Q: The target is a fimbrial protein from Morganellaceae, with this sequence: MNKSKYFILPIFLYLLSGTARAVDINIAITGAIYVPPCVVNNNIPIQFSFNQIMTYKVDGQTSAITKNIPITCTYFKGSPYVKVSGIQLAGAPDNVLKVSADSVNSNRFGLALYQGESVDENNPLRLNGSAPRGYAITKGFSNTGQDRSQFTITAVPFKTGTADLSPGNFTASASLSIVYN

The starting minibinder is: DDEEEEEEEEEEDDAQAEFMLQQLMAAISAFQRAFASGSEDAFRLYQEYMAADDAKDAFSEEVQRKRRRRRRRRQ

Backbone model:
Amino acid sequence: MNKSKYFILPIFLYLLSGTARAVDINIAITGAIYVPPCVVNNNIPIQFSFNQIMTYKVDGQTSAITKNIPITCTYFKGSPYVKVSGIQLAGAPDNVLKVSADSVNSNRFGLALYQGESVDENNPLRLNGSAPRGYAITKGFSNTGQDRSQFTITAVPFKTGTADLSPGNFTASASLSIVYN
Amino acid sequence: DDEEEEEEEEEEDDAQAEFMLQQLMAAISAFQRAFASGSEDAFRLYQEYMAADDAKDAFSEEVQRKRRRRRRRRQ
Repeated sequence: MNKSKYFILPIFLYLLSGTARAVDINIAITGAIYVPPCVVNNNIPIQFSFNQIMTYKVDGQTSAITKNIPITCTYFKGSPYVKVSGIQLAGAPDNVLKVSADSVNSNRFGLALYQGESVDENNPLRLNGSAPRGYAITKGFSNTGQDRSQFTITAVPFKTGTADLSPGNFTASASLSIVYN
Repeated sequence: DDEEEEEEEEEEDDAQAEFMLQQLMAAISAFQRAFASGSEDAFRLYQEYMAADDAKDAFSEEVQRKRRRRRRRRQ
């Protein structure tokens, strides 16, 4: 911003670089302040793969898999919240992630998700939730209030109805976001 | 008849939800890369990620509302 009053032109032509009346210049300052979400699993997608299905053991309790997910945050004040974005299995509780559409039994089969190392109905990992934060983390989060932490998830095969499932492979995918609030 | 039509609509809704999930995952990845590198695009990509997240949530809520209304009508 120039605060000069008035200039007198220099005598030499090559010195005429700064002649003008002083004027006020309008300056618009804009910006944004936001809390970035944590980096989840080092930006590697989290994929649930069960290589072999045990059709007689799909009871929402057995054959669980636990994943320990590294979390790195640049803002870590307050409490951690988790949002799992995925497709809920129709007719199932809101913590049941539908397997991919091209998976065997895709309309009847999913993964029930839990916070922590076990199938624990007191600590479900519910899908979706309020944007952008999701749900408060209740279990499985280590090193709260630190830049490097870990979130532990347990997934267990789940089906709707009582009919037998067909044997076969399946996959499930979800987006996981963690942010402090 | 109504059950068969409802099953086809549920399959279409799930396909749309899966497409929106893929778009959201791509938006998250783009934002995380920009944020990690300190790119000037990071905030714009954050806004795109938030918009994709809001769109998916809105669609999911509409689908769940439809399914709840159908269950009540059958009772």

A: All structures are computed, and each mutation's effect is inferred from a modelled interface rather than measured.

Q: What does Asp14Asn/Tyr46Phe do to the binder?

A: Predicted binding is much weaker. Asp14, in helix 1, lay against target Lys98, and Tyr46, in helix 2, against target Tyr34. Removing a charge and a hydroxyl leaves no reliable docking, and either could be responsible.

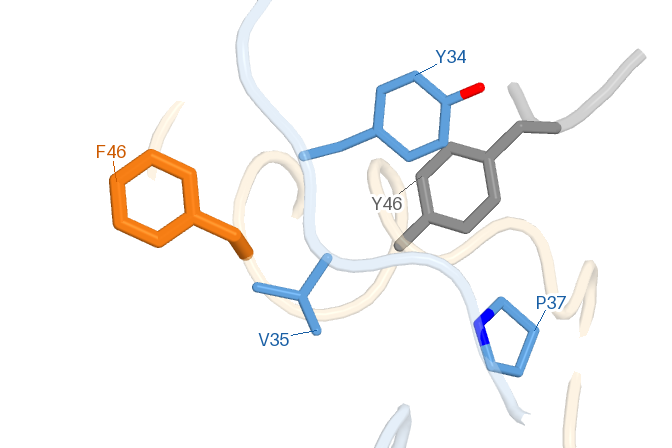
Tyr46Phe overlaid on the parent's pose near target Tyr34 and Pro37, with the old side chain gray, the new orange and target residues blue. Each close-up shows one of several predicted models, with close polar atoms joined by dashes; a bond that most other predictions lack is treated as absent in the text.

Q: And Leu21Gln/Tyr46Phe?

A: It is predicted to bind far worse, again without a dependable pose. Leu21, in helix 1, covered target Ser85 and Gly86, where polar glutamine may be costly to bury, though Tyr46Phe is also suspect.

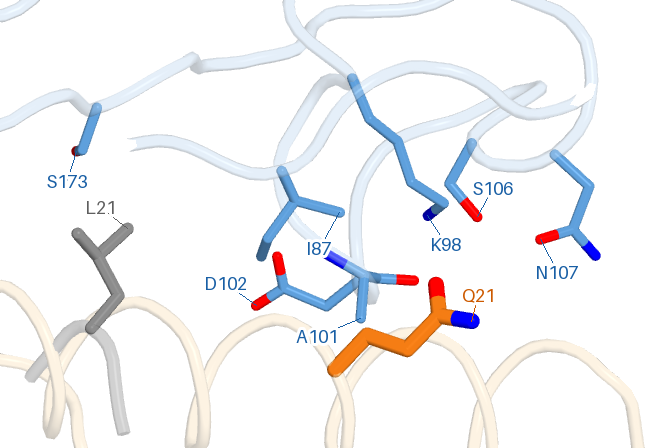
Leu21Gln overlaid on the parent's pose near target Ile87, Lys98 and Ala101.

Q: What about Leu21Tyr/Phe35Val?

A: This is predicted to destabilize the complex greatly, leaving its arrangement uncertain. Tyrosine may crowd leucine's spot, while valine shortens a helix 1 side chain that reached target Pro36.

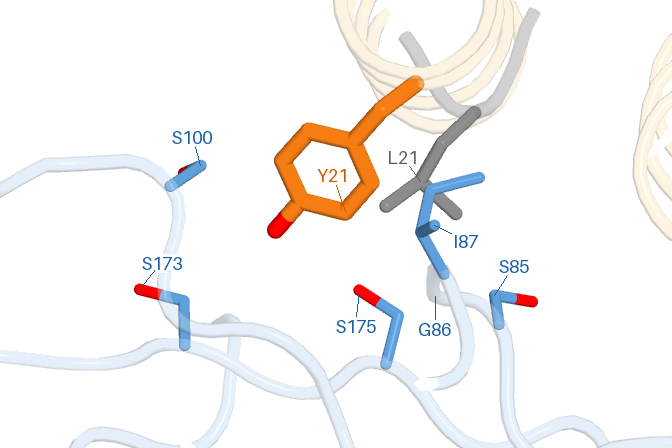
Leu21Tyr near target Ser85, Gly86 and Ile87.

Q: How does Lys56Phe fare?

A: Predicted binding is much stronger, making this the parent. Lys56, in helix 2, hydrogen-bonded to the backbone of target Gly86. Phenylalanine instead rests on target Ser85 and Gly86, whose small size probably leaves a flat surface suited to a ring. Binder Arg67 also gains contact with target Ala90.

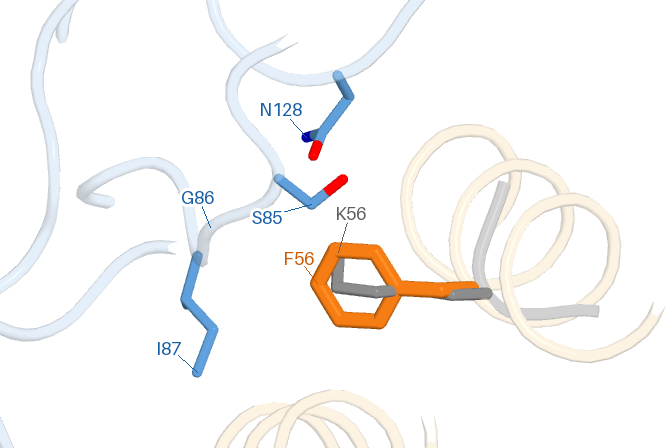
Lys56Phe near target Ser85 and Gly86.

Q: And Tyr46Gln/Phe56Ala?

A: The pair is predicted to be highly deleterious, with no trustworthy pose. It removes the rings covering target Tyr34 and target Ser85 and Gly86, probably sacrificing packing at both sites.

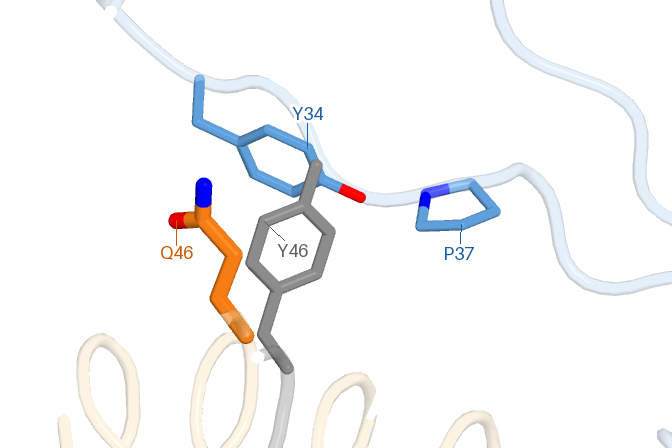
Tyr46Gln near target Tyr34 and Pro37.

Q: What follows from Tyr46Met/Arg67Glu?

A: Predicted binding is about the same, so the parent stays. Although the pose shifts, methionine still meets target Tyr34, and glutamate, in helix 2, still meets target Ala90. Neither the ring nor the positive charge seems indispensable.

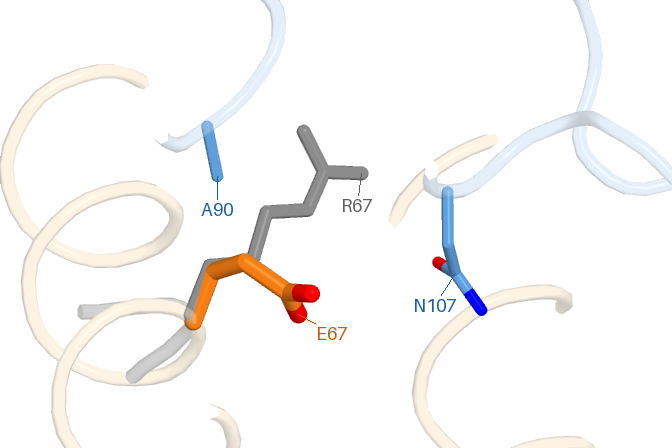
Arg67Glu near target Ala90 and Asn107, with the old binder overlaid on the new pose.

Q: What about Tyr49Val?

A: It is predicted to bind worse. Tyr49, in helix 2, only grazed target Pro37 and Ser177, and valine holds neither. Despite contacts gained elsewhere, tyrosine's reach appears to matter, though valine's poor fit to helices could contribute.

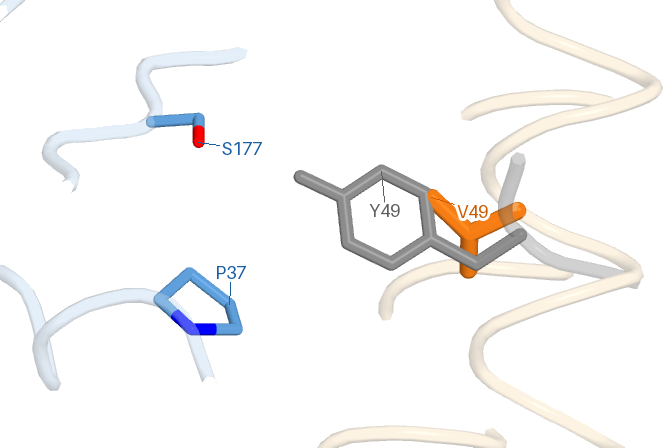
Tyr49Val near target Pro37 and Ser177.

Q: And Met50Ala/Asp53Trp, in helix 2?

A: Predicted binding is far weaker. Alanine loses methionine's contact with target Arg133. Tryptophan lies against target Lys83, Ser85 and Ser177 but forfeits aspartate's salt bridges to target Lys83 and Arg133. This positive patch probably prefers an acid, though the mutations' effects cannot be separated.

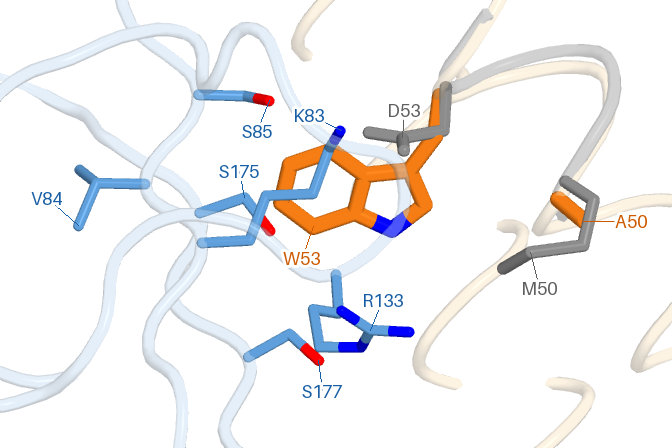
Asp53Trp and Met50Ala near target Lys83, Ser85 and Arg133.

Q: How about Gln32Ser/Asp57Tyr?

A: The pair is predicted to be neutral. In helix 1, serine loses glutamine's hydrogen bond to the backbone of target Cys38 and only brushes target Asn43. In helix 2, tyrosine trades a salt bridge with target Lys83 for packing on target Asn128, Gly129 and Ser130. Gains and losses may cancel.

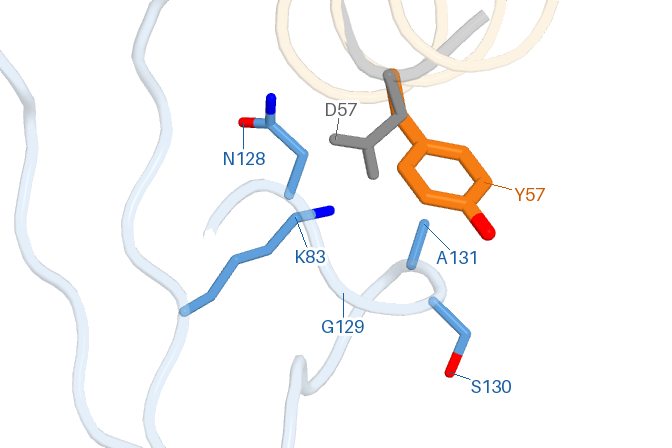
Asp57Tyr near target Lys83, Asn128, Gly129 and Ser130.

Q: What does Phe35Val do alone?

A: Predicted binding hardly changes, although valine loses the contact with target Pro36. That points toward Leu21Tyr as the earlier problem, albeit on a different parent.

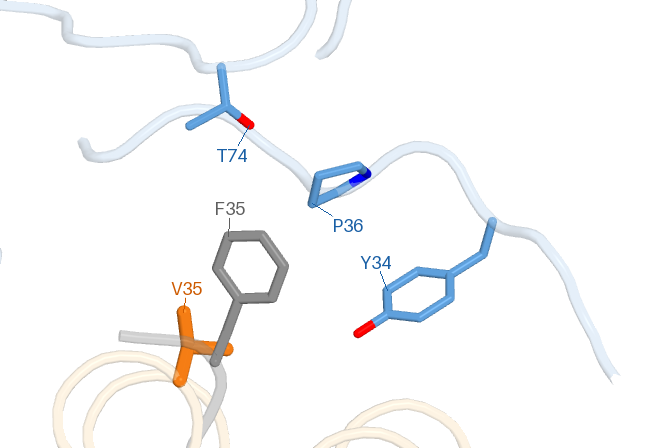
Phe35Val near target Tyr34, Pro36 and Thr74.

Q: And Ala17Phe/Glu18Asp, in helix 1?

A: It is predicted to bind about as well. Phenylalanine keeps alanine's contact with target Ile87. The shorter aspartate loses glutamate's contact there and its hydrogen bond to the backbone of target Ala101. Adjustments at binder Asp14 and Leu21 may compensate.

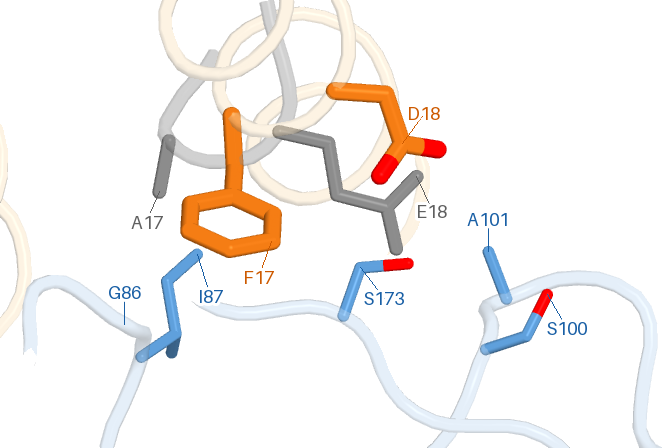
Glu18Asp and Ala17Phe near target Ile87 and Ala101.

Q: What about Ile28Gln/Ala36Met, in the same helix?

A: These are predicted to stabilize the complex and are carried forward. Isoleucine only skimmed target Ser175, whereas glutamine hydrogen-bonds to it and to the backbone of target Leu176, a plausible match for an exposed strand. Methionine reaches target Val39, where alanine had no lasting contact. Either or both may help.

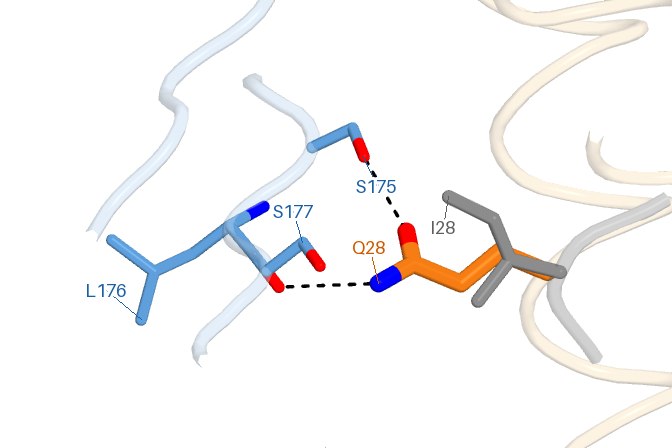
Ile28Gln near target Ser175, Leu176 and Ser177.

Q: And Arg67Leu?

A: It is predicted to be neutral. Leucine gives up a hydrogen bond to the backbone of target Gln88 and most contact with target Ala90, suggesting these add little.

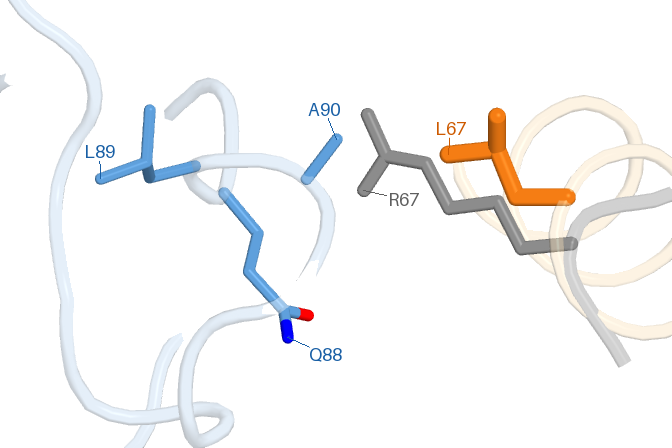
Arg67Leu near target Gln88 and Ala90.

Q: How does Asp14Asn/Arg71Ala fare?

A: It is predicted to bind better and becomes the parent. Asparagine stays against target Lys98, and position 71, in helix 2, has no persistent target contact before or after, so local contacts don't explain the gain. Farther away, binder Ser29 and Gln32 add hydrogen bonds to target Asn43, and Gln32 another to the backbone of target Val40.

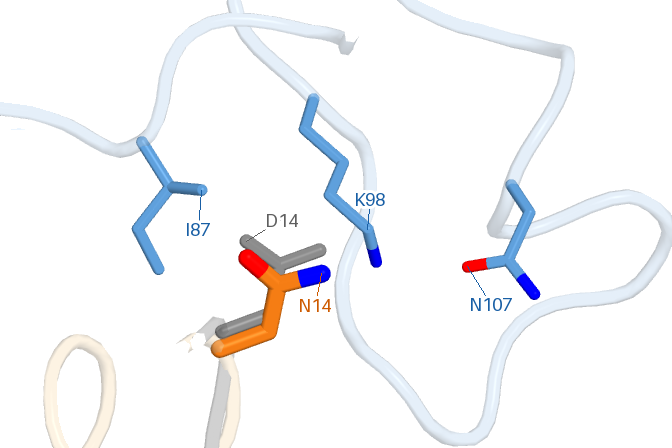
Asp14Asn near target Ile87, Lys98 and Asn107.

Q: What about Leu24Val/Phe56Ile?

A: Predicted binding is weaker. Leu24, in helix 1, rested on target Ser175, and Phe56 on target Ser85 and Gly86. Their smaller, beta-branched replacements scarcely reach the serines, probably loosening the fit.

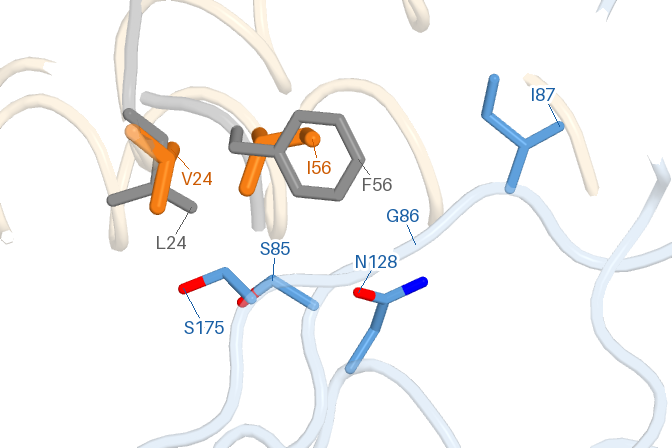
Phe56Ile and Leu24Val near target Ser85, Gly86 and Ser175.

Q: And Phe31Tyr?

A: No real change in binding is predicted. Either ring sits on target Pro37 from helix 1, and the hydroxyl adds no evident interaction.

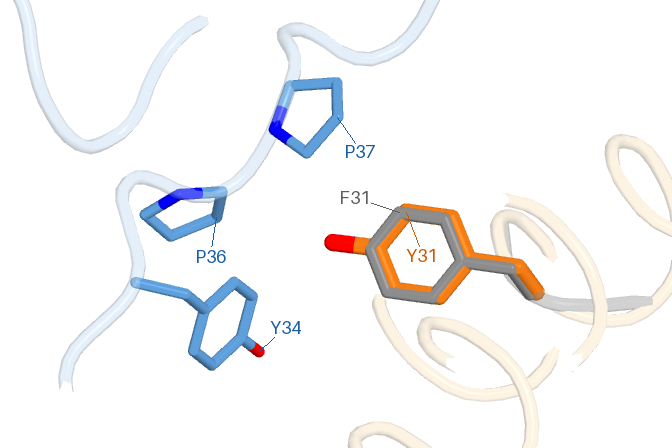
Phe31Tyr near target Pro36 and Pro37.

Q: What does Asn14Asp/Leu21Arg do?

A: It is predicted to bind much worse. Aspartate forms a salt bridge with target Lys98, but where leucine touched target Ser85, Gly86, Ser173 and Ala174, arginine keeps only Ser85, and neighboring binder residues lose contacts too. Earlier parents tolerated Asp14, so a charge on this uncharged patch is the likelier cause.

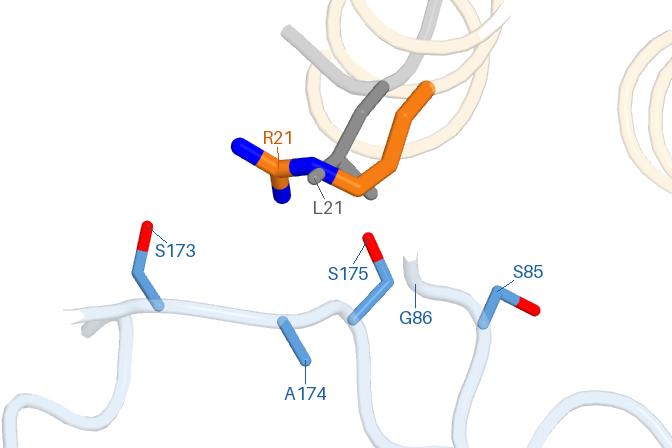
Leu21Arg near target Ser85, Gly86, Ser173 and Ala174.

Q: And Leu21Gln/Tyr46Leu?

A: The pair is predicted to be deleterious. Glutamine replaces leucine's packing with hydrogen bonds to target Ser85 and Ser173, while Leu46 keeps target Pro37 but loses target Tyr34. The new bonds apparently cannot repay the lost packing.

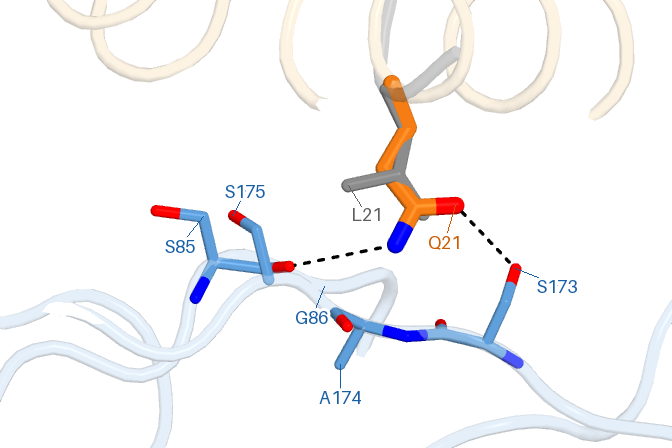
Leu21Gln near target Ser85, Ser173 and Ala174.

Q: Which design is best overall?

A: The one carrying Asp14Asn/Ile28Gln/Ala36Met/Lys56Phe/Arg71Ala, which has a confidently modelled interface and is predicted to bind far better than the start: DDEEEEEEEEEEDNAQAEFMLQQLMAAQSAFQRAFMSGSEDAFRLYQEYMAADDAFDAFSEEVQRKRRRRARRRQ

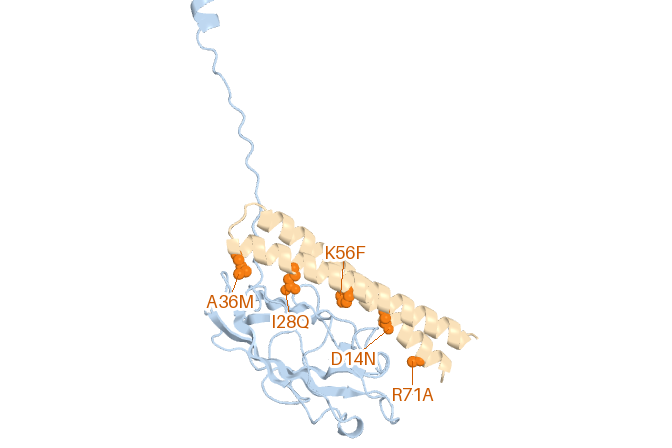
The final complex, with the target pale blue, the binder pale orange and side chains that differ from the start as orange spheres.

Q: What does this target want from a binder?

A: The predictions favor nonpolar cover over target Ser85 and Gly86, most clearly from phenylalanine at binder position 56. Leucine at 21 also seems preferred, though it was only replaced alongside other mutations. They favor Tyr49 near target Ser177 and, judging from paired mutations, an acid at 53 facing target Lys83, leucine at 24, and tyrosine or methionine at 46 against target Tyr34.

Gln28, bonding to the target strand at Ser175 and Leu176, and Met36, on target Val39, are favored as a pair, as are Asn14 and Ala71. Binder position 31 accepts phenylalanine or tyrosine, and 35 and 67 appear forgiving.

The predictions argue against polar, charged or bulky residues at binder position 21, shortening the side chains at 24, 49 or 56, and trading the salt bridges at 53 for bulk.